The target is a bacteriocin immunity protein from Lactobacillaceae.

Target sequence: MDKALRQKAYSLVKLLADSCQHTFVPTKDERELLELLTDTLKTLNNTAASYKASDYALLRLYNLFTRLIGFKTVTLAPEAKACFLNLETFIQGEALADLRGVGGPKF

Starting nanobody, numbered sequentially along the chain: QLQLVESGGGLVQAGGSMRLSCAASGSLTNDLFGWHRQAPGKQRELVAAIVGNYGTPDDSVKGRFTISRDNTKNTVYLQMNSLKVEDTAVYYCARFEYFGSSSKRYWGQGTQVTVSS

A model of the two together, with the target as the first chain:
């Protein structure tokens, strides 16, 4: 991703993190999600981190959310679900095309 | 003091289209907006949400409903196509503001949408 996309990613992850913090009654899995959200925000806000590192951080976050929701060990409250759906649309559209082999260089 | 005012509801035939508007007063920034609905005897449920320009409908209405916003007018829209009788509900606009560990939620008064067969 580029600088503008990293800034958009930060905003979307921040809202997801805030909504989860307000709606979780933290189980072990929900605490794991909150920790990964914090780590992802640190990566997205770290100007020294590569843009590739930002792509991988988003993919890790997305994969954990989808796994825990799919196994029904985490259920998102409506506001958190809204934030997650918007982050999902961003990831599937703009942010991670390079990780799926579109436009990514190989050496 | 933030107020949300829904408009655009009414009666429509099944298969028809309708556009709801949610006008917000006050200064807005990176806020989460959503459309929710409540049918008689049911719980209020999320229909679609938008953050910035990233609008996403819930799976139950995907392909039929689209959320959008006009930031110059502080207005959020819900375009509803291919309406079904089961879409009959009161539709509410919601805004969520987060301030560190606290939050505020604002609801509109609701607008009735009735889909007739």
């Amino acid at each position: 991703m580029d600088k503008a996309l990293r800034q958009k990613a930060y905003s979307l992850v921040k809202l997801l993190a805030d909504s989860c913090q307000h709606t979780f009654v933290p189980t072990k899995d929900e605490r794991e999600l909150l920790e990964l959200l914090t780590d992802t925000l640190k990566t997205l806000n770290n100007t020294a981190a590569s843009y590739k590192a930002s792509d991988y951080a988003l993919l890790r976050l997305y994969n954990l959310f989808t796994r825990l929701i799919g196994f029904k060990t985490v259920t998102l409250a409506p506001e958190a679900k809204a934030c997650f759906l918007n982050l999902e649309t961003f990831i599937q559209g703009e942010a991670l095309a390079d990780l799926r082999g579109v436009g990514g260089p190989k050496f | 003091q933030l107020q949300l005012v829904e408009s655009g509801g009414g009666l429509v035939q099944a298969g028809g289209s309708m556009r709801l508007s949610c006008a917000a007063s006050g200064s807005l920034t990176n806020d989460l907006f959503g459309w929710h609905r409540q049918a008689p005897g049911k719980q209020r449920e999320l229909v679609a949400a938008i953050v910035g320009n990233y609008g996403t409908p819930d799976d139950s209405v995907k392909g039929r409903f689209t959320i959008s916003r006009d930031n110059t007018k502080n207005t959020v829209y819900l375009q509803m196509n291919s309406l079904k009788v089961e879409d009959t509900a009161v539709y509410y606009c919601a805004r969520f503001e987060y301030f560190g560990s606290s939050s505020k939620r604002y609801w509109g008064q609701g607008t009735q949408v009735t889909v007739s067969s």

All structures and binding effects here are computed estimates that experiments would have to confirm.

## Trial 1: Positions 49, 54 and 96

Does the nanobody gain or lose affinity when we swap alanine 49 to leucine and tyrosine 54 to tryptophan in CDR2, plus phenylalanine 96 to glycine in CDR3? It is predicted to lose a great deal, so the starting design remains the template, our best design so far.

In the template, Ala49 sits against target Ala82, Tyr54 against target Lys8, Phe90 and Glu94, and Phe96 against target Glu79. The variant cannot be placed reliably, and no single swap can be blamed.

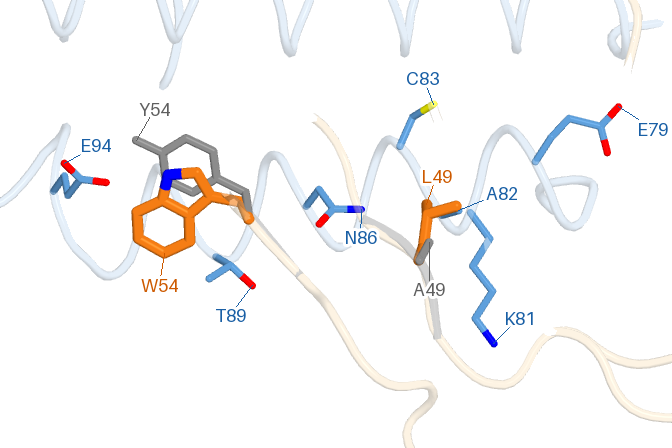
Tyrosine 54 to tryptophan and alanine 49 to leucine, laid onto the template's pose near target Ala82 and Glu94, with old side chains gray, new ones orange and target residues blue. Here and below, any dashes link polar atoms that lie close in one sampled model; some don't hold up in repeat predictions, and the text doesn't count them.

## Trial 2: Three swaps in CDR2

Should alanine 49 to tyrosine, tyrosine 54 to threonine and threonine 56 to serine make binding worse? Yes, the prediction is far worse than for the template.

The template's Thr56 rests on target Leu85 and hydrogen-bonds to target Asn86 and Thr89. Serine keeps the hydroxyl but drops a methyl, while position 49 grows and 54 shrinks. Without a dependable pose, the cause stays open.

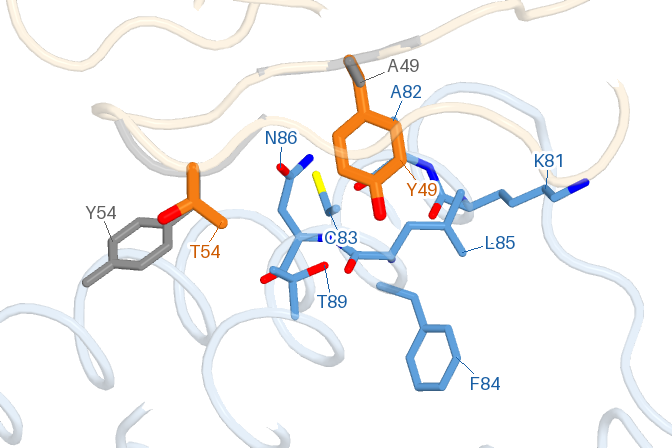
Tyrosine 54 to threonine and alanine 49 to tyrosine, laid onto the template's pose near target Ala82 and Asn86.

## Trial 3: The hydroxyl at 54

Is tyrosine 54 to phenylalanine, alone, a downgrade? Yes, a large predicted downgrade.

Phenylalanine keeps the ring but lacks the hydroxyl, and the template's Tyr54 hydrogen-bonds to target Glu94. That bond may help anchor the starting design, though the variant gives no trustworthy pose to check.

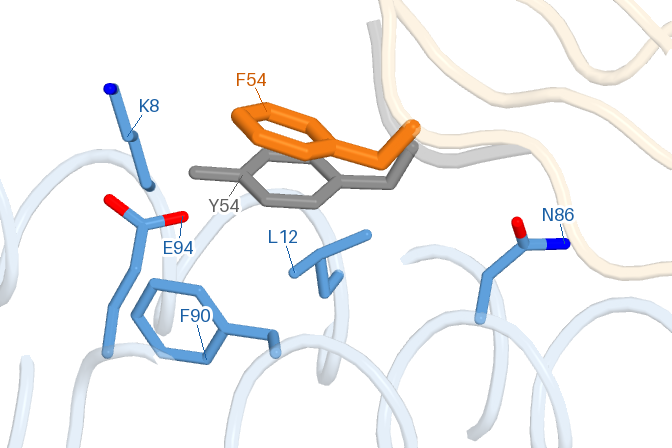
Tyrosine 54 to phenylalanine, laid onto the template's pose beside target Lys8, Phe90 and Glu94.

## Trial 4: Positions 55, 98 and 103

Do glycine 55 to serine in CDR2, with tyrosine 98 to arginine and serine 103 to tyrosine in CDR3, leave affinity intact? No, computed affinity drops sharply.

The template's Gly55 grazes target Asn86, its Tyr98 lies across target Leu15, Asp18, Ser19 and His22, and its Ser103 meets that same histidine. Added charge and bulk could disturb this patch, but the variant's placement is too uncertain to tell.

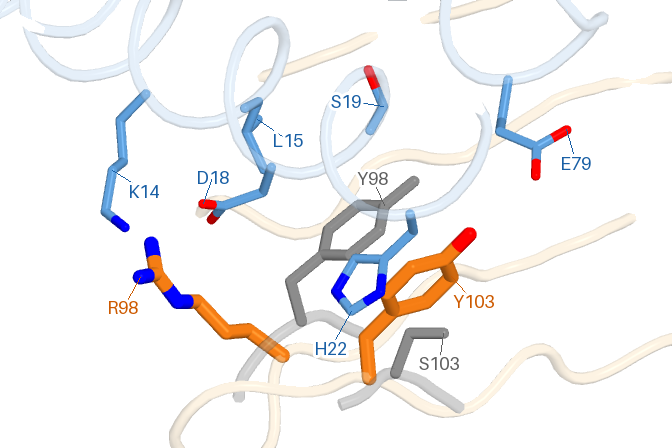
Tyrosine 98 to arginine and serine 103 to tyrosine, laid onto the template's pose near target Asp18 and His22.

## Trial 5: One swap per loop

Do asparagine 30 to aspartate, threonine 56 to asparagine and tyrosine 98 to threonine bring stronger binding? No, modelled binding weakens greatly.

The template's Asn30, in CDR1, only brushes target Leu15, whereas Thr56 supplies hydrogen bonds and Tyr98 a broad aromatic contact. No convincing complex emerges, and the three effects cannot be separated.

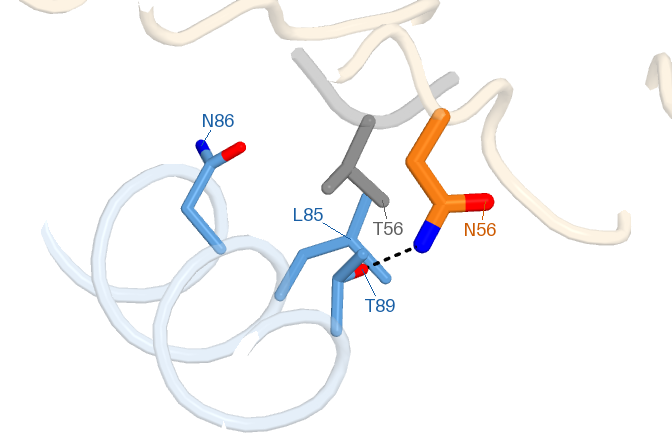
Threonine 56 to asparagine, with target Leu85, Asn86 and Thr89.

## Trial 6: A methyl at 103

Does serine 103 to threonine make a weaker or stronger partner? Weaker, the prediction suggests.

The template's Ser103 lies against target His22. Threonine's extra methyl may be awkward in this particular arrangement, but there is no reliable pose to show why.

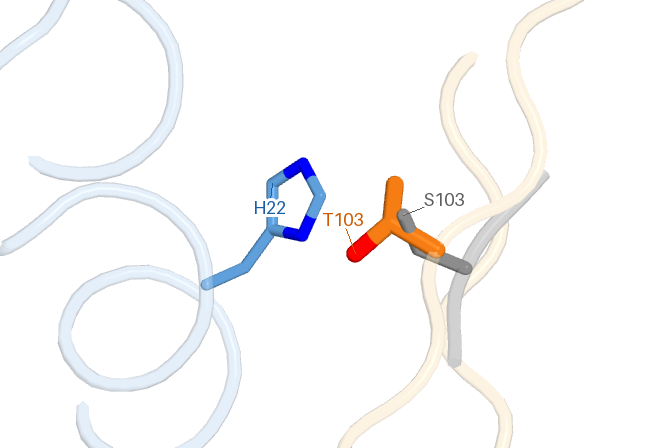
Serine 103 to threonine, beside target His22.

## Trial 7: Positions 51, 54 and 103

Is affinity gained or lost with valine 51 to alanine, tyrosine 54 to asparagine and serine 103 to threonine? A gain is predicted, and this variant becomes the template.

The interface rearranges. In CDR2, Ala51 meets target Ala82 and Cys83, where valine met Leu12 and Leu15. Asn54 gives up tyrosine's contacts for target Leu85 and Asn86, and Thr103 hydrogen-bonds to target His22. Elsewhere, binder Leu32 picks up target Leu15, Thr56 moves from target Leu85 to Pro78, and Arg105 loses its salt bridge to target Glu79.

The smaller CDR2 side chains may let the nanobody settle differently, which could explain why Thr103, unfavorable alone, is accommodated here.

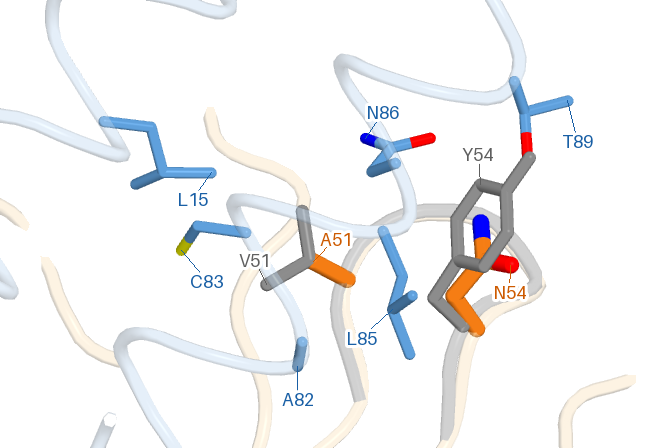
Tyrosine 54 to asparagine and valine 51 to alanine near target Ala82, Cys83, Leu85 and Asn86, with the old binder laid onto the new pose.

## Trial 8: Positions 57, 58 and 103

Should we expect worse binding from proline 57 to glutamate, aspartate 58 to leucine and threonine 103 to serine? Yes, it is computed to be worse than the template's.

Pro57 and Asp58 in CDR2 skim target Pro78, and their replacements make no lasting contact. Ser103 loses the hydrogen bond to target His22. That loss, or removing a rigid proline, may outweigh the new hydrogen bonds from binder Asn54 and Thr56.

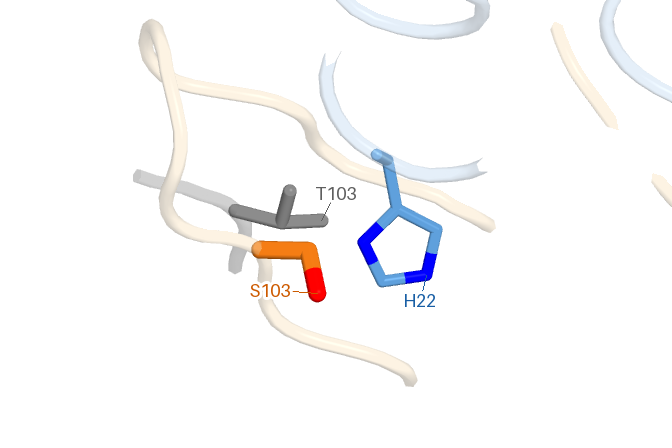
Threonine 103 to serine, beside target His22.

## Trial 9: Revisiting 54

Does changing asparagine 54 to tyrosine count as a downgrade? Yes, it is a predicted step down.

Where asparagine touches target Leu85 and Asn86, tyrosine reaches Asn86, Thr89, Phe90 and Glu94, hydrogen-bonding to the first and last. However, binder Tyr98 and Thr103 both lose their hold on target His22. The large ring apparently improves its own contacts at CDR3's expense.

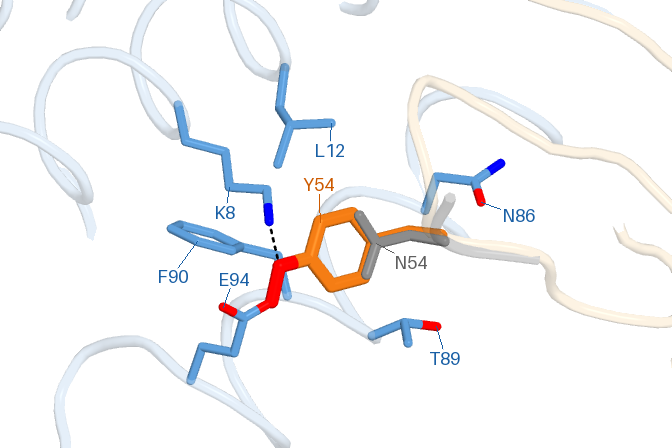
Asparagine 54 to tyrosine near target Asn86, Phe90 and Glu94, with the old binder laid onto the new pose.

## Trial 10: Serine in CDR1

Does affinity survive leucine 32 to serine? No, predicted affinity falls steeply.

The template's Leu32 nestles among target Leu15, Glu79 and Cys83, bridging two helical stretches. Small, polar serine probably leaves that space unfilled, although the variant cannot be positioned with confidence.

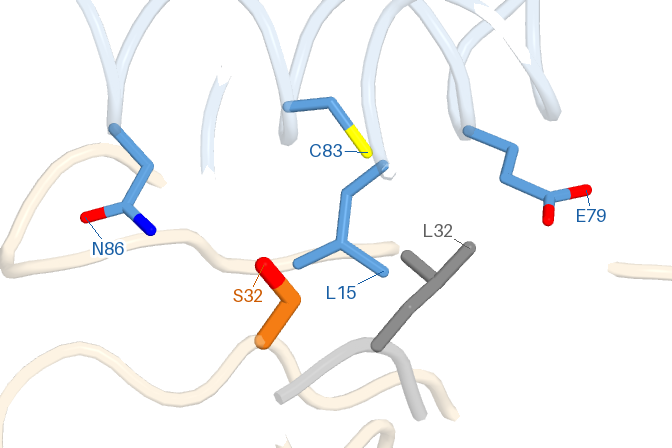
Leucine 32 to serine, with target Leu15, Glu79 and Cys83.

## Trial 11: A ring at 51

Is the nanobody a weaker or stronger partner with alanine 51 to phenylalanine? Much weaker, by prediction.

The template's Ala51 holds a lone methyl against target Ala82 and Cys83. The variant finds no credible pose, plausibly because the surfaces approach too closely here to admit a ring.

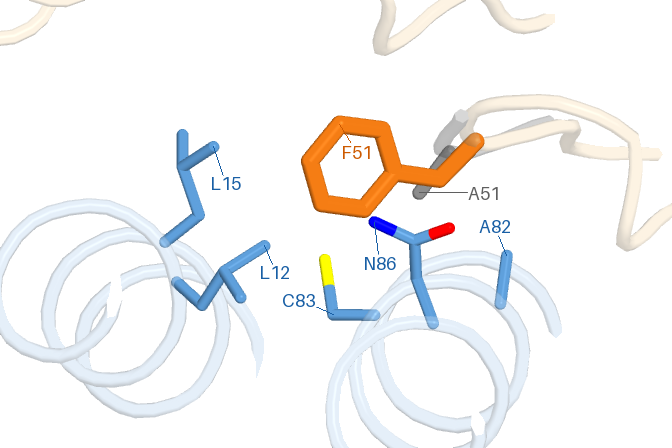
Alanine 51 to phenylalanine, with target Ala82, Cys83 and Asn86.

## Trial 12: Valine at 56

Does threonine 56 to valine gain or lose affinity? The computed gain is large, and Val56 joins the template.

Before the swap, Thr56 leans on target Pro78 and Lys81 without the hydrogen bonds it made in the starting design. Valine has nearly the same shape, with a methyl replacing the hydroxyl. It keeps both contacts and adds target Ala82, while binder Arg105 gains a hydrogen bond to target His22. The likely benefit is nonpolar packing without the cost of burying an unpaired hydroxyl.

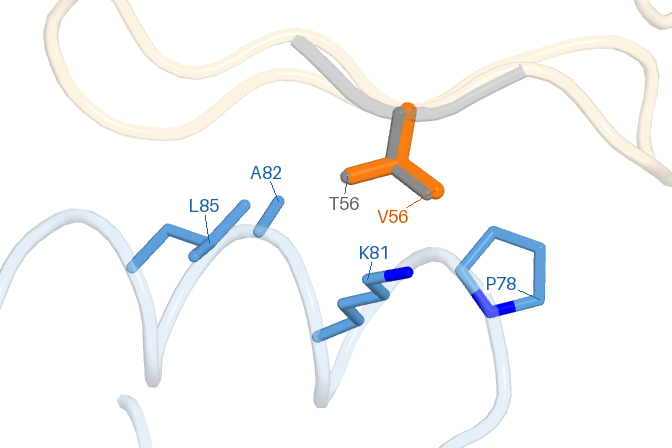
Threonine 56 to valine, with target Pro78, Lys81 and Ala82.

## Trial 13: Tryptophan in CDR3

Should the glycine 100 to tryptophan variant bind worse than the template? Yes, it is expected to.

Glycine has only glancing contact with target Lys14 and Asp18, and tryptophan no more than that with target Tyr10 and Asn45. Meanwhile, binder Leu32 loses target Leu15. The bulk seems to buy little while disturbing packing elsewhere.

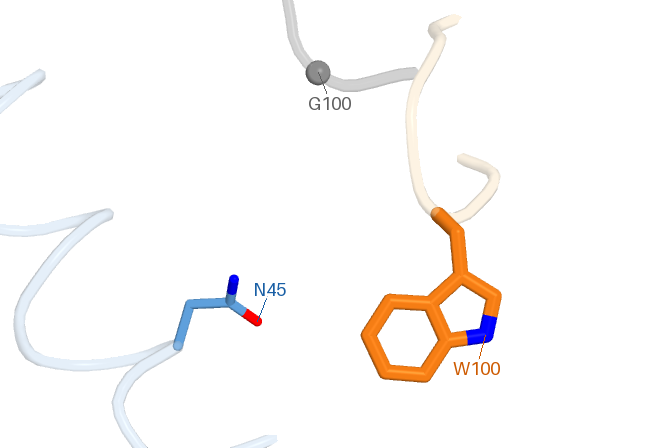
Glycine 100 to tryptophan near target Asn45, with the old binder laid onto the new pose.

## Trial 14: Valine at 98

Would tyrosine 98 to valine be a downgrade? No, it is a predicted upgrade, and the template takes on Val98.

Tyr98 rests on target Asp18, whereas valine fits against target Ser11, Lys14 and Leu15. Binder Asn30 gains target Leu12 and Leu32 gains target Glu79, although Ala49 leaves target Pro78 and Arg105 loses its bond to target His22. A compact, nonpolar side chain may let CDR3 sit more snugly on this helix.

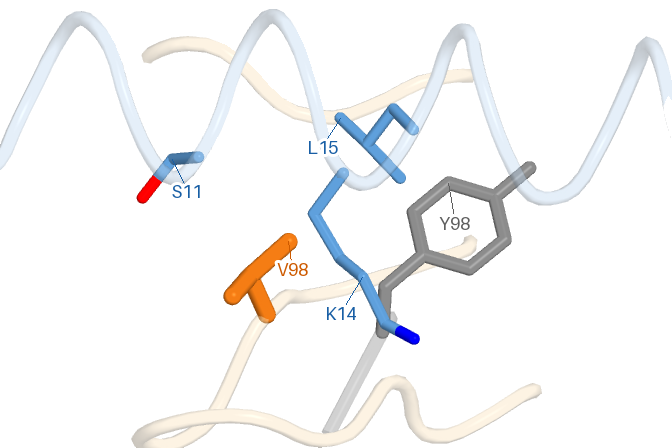
Tyrosine 98 to valine near target Ser11, Lys14 and Leu15, with the old binder laid onto the new pose.

## Trial 15: A ring at 32

Does leucine 32 to phenylalanine leave affinity intact? No, modelled affinity drops.

Both side chains touch target Leu15, Glu79 and Cys83. Binder Asn30 shifts from target Leu12 to Leu15, and Asp31 gains a hydrogen bond to target Asn86. These contacts do not explain the loss; leucine's shape may simply fit better.

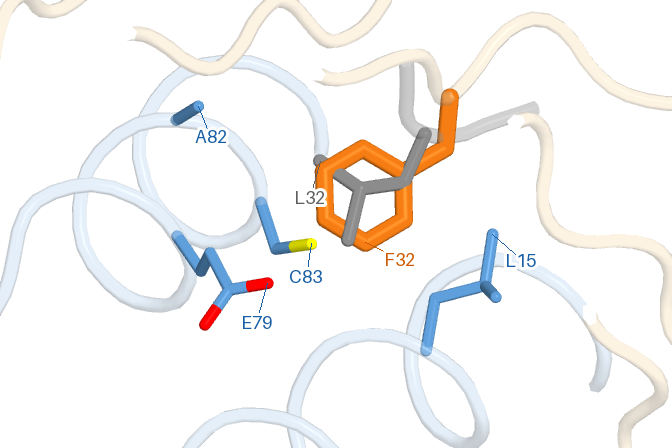
Leucine 32 to phenylalanine, with target Leu15, Glu79 and Cys83.

## Trial 16: Positions 31, 32 and 50

Does stronger binding follow from aspartate 31 to arginine, leucine 32 to asparagine and isoleucine 50 to threonine? No, predicted binding is far weaker, with no settled pose.

The template's Asp31 and Ile50 make only marginal contact, with target Leu15 and Ala82 respectively. Losing the nonpolar Leu32 is a natural suspect, given the serine result, but the other swaps could contribute.

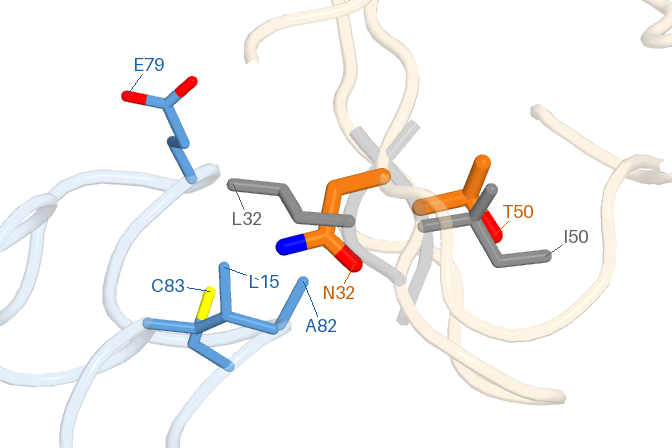
Leucine 32 to asparagine and isoleucine 50 to threonine, with target Leu15, Glu79, Ala82 and Cys83.

## Trial 17: Positions 53, 55 and 100

Do asparagine 53 to glutamate, glycine 55 to alanine and glycine 100 to arginine make a weaker or stronger partner? Apparently neither: predicted binding is about the same, and the template stays.

The two CDR2 positions make no persistent target contact before or after, and position 100 merely grazes target Tyr10 either way. The new charges presumably remain in water.

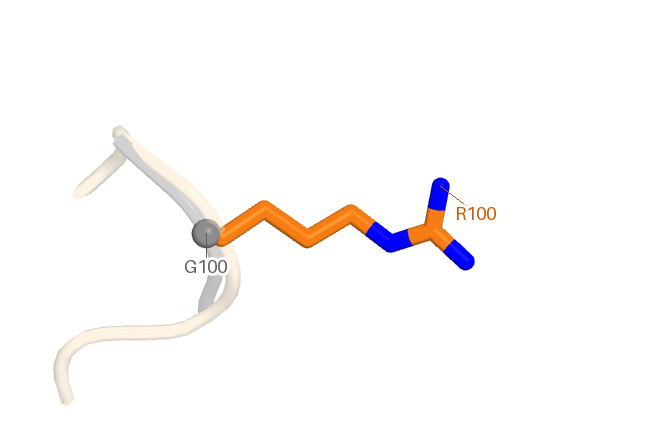
Glycine 100 to arginine, with no target residue close enough to draw.

## Trial 18: Positions 30, 54 and 103

Does affinity rise or fall with asparagine 30 to leucine, asparagine 54 to threonine and threonine 103 to glutamine? It is predicted to fall a long way.

Position 30 moves from target Leu12 to Ser11, while 54 stays on target Leu85. Thr103 touches target Lys14 and hydrogen-bonds to Asp18, but the longer glutamine only skims Asp18 and His22. Binder Val98 also loses target Ser11 and Lys14. A looser CDR3 may be the cost, despite a restored salt bridge from binder Arg105 to target Glu79, though no swap is tested alone.

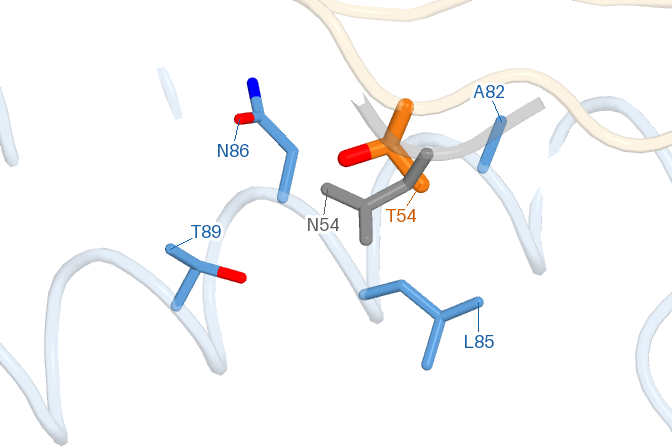
Asparagine 54 to threonine, with target Leu85 and Asn86.

## What this target wants

The best design carries Ala51, Asn54, Val56, Val98 and Thr103. It is predicted to bind far better than the start, with a confidently modelled interface.

Its sequence: QLQLVESGGGLVQAGGSMRLSCAASGSLTNDLFGWHRQAPGKQRELVAAIAGNNGVPDDSVKGRFTISRDNTKNTVYLQMNSLKVEDTAVYYCARFEVFGSSTKRYWGQGTQVTVSS

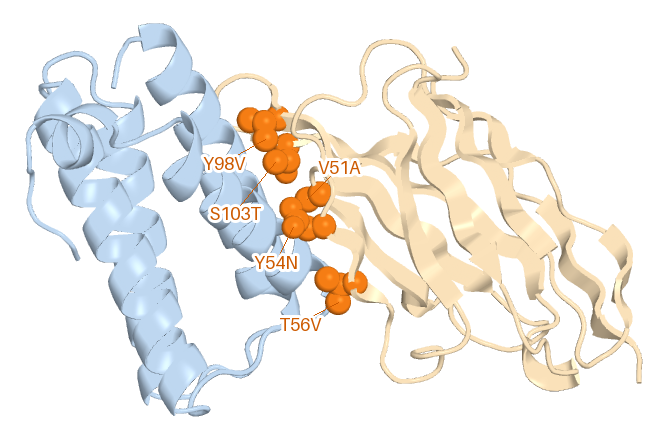
The final complex, with the target pale blue, the binder pale orange and side chains that differ from the start as orange spheres.

The predictions favor compact side chains fitted against the target's helices. The best-supported choices are nonpolar: Leu32 among target Leu15, Glu79 and Cys83; Val56 on target Pro78, Lys81 and Ala82; and Val98 along target Ser11, Lys14 and Leu15. They also favor, as a group, tiny Ala51 over target Ala82, modest Asn54 beside target Leu85, and Thr103 hydrogen-bonding to target Asp18. Binder Asn30, Ala49 and framework Leu46 complete the interface.

In this arrangement, the predictions argue against polar residues at binder position 32 and aromatic rings at 32, 51, 54, 98 and 100. Charges added at the peripheral positions 53 and 100 appear tolerated but bring no computed benefit.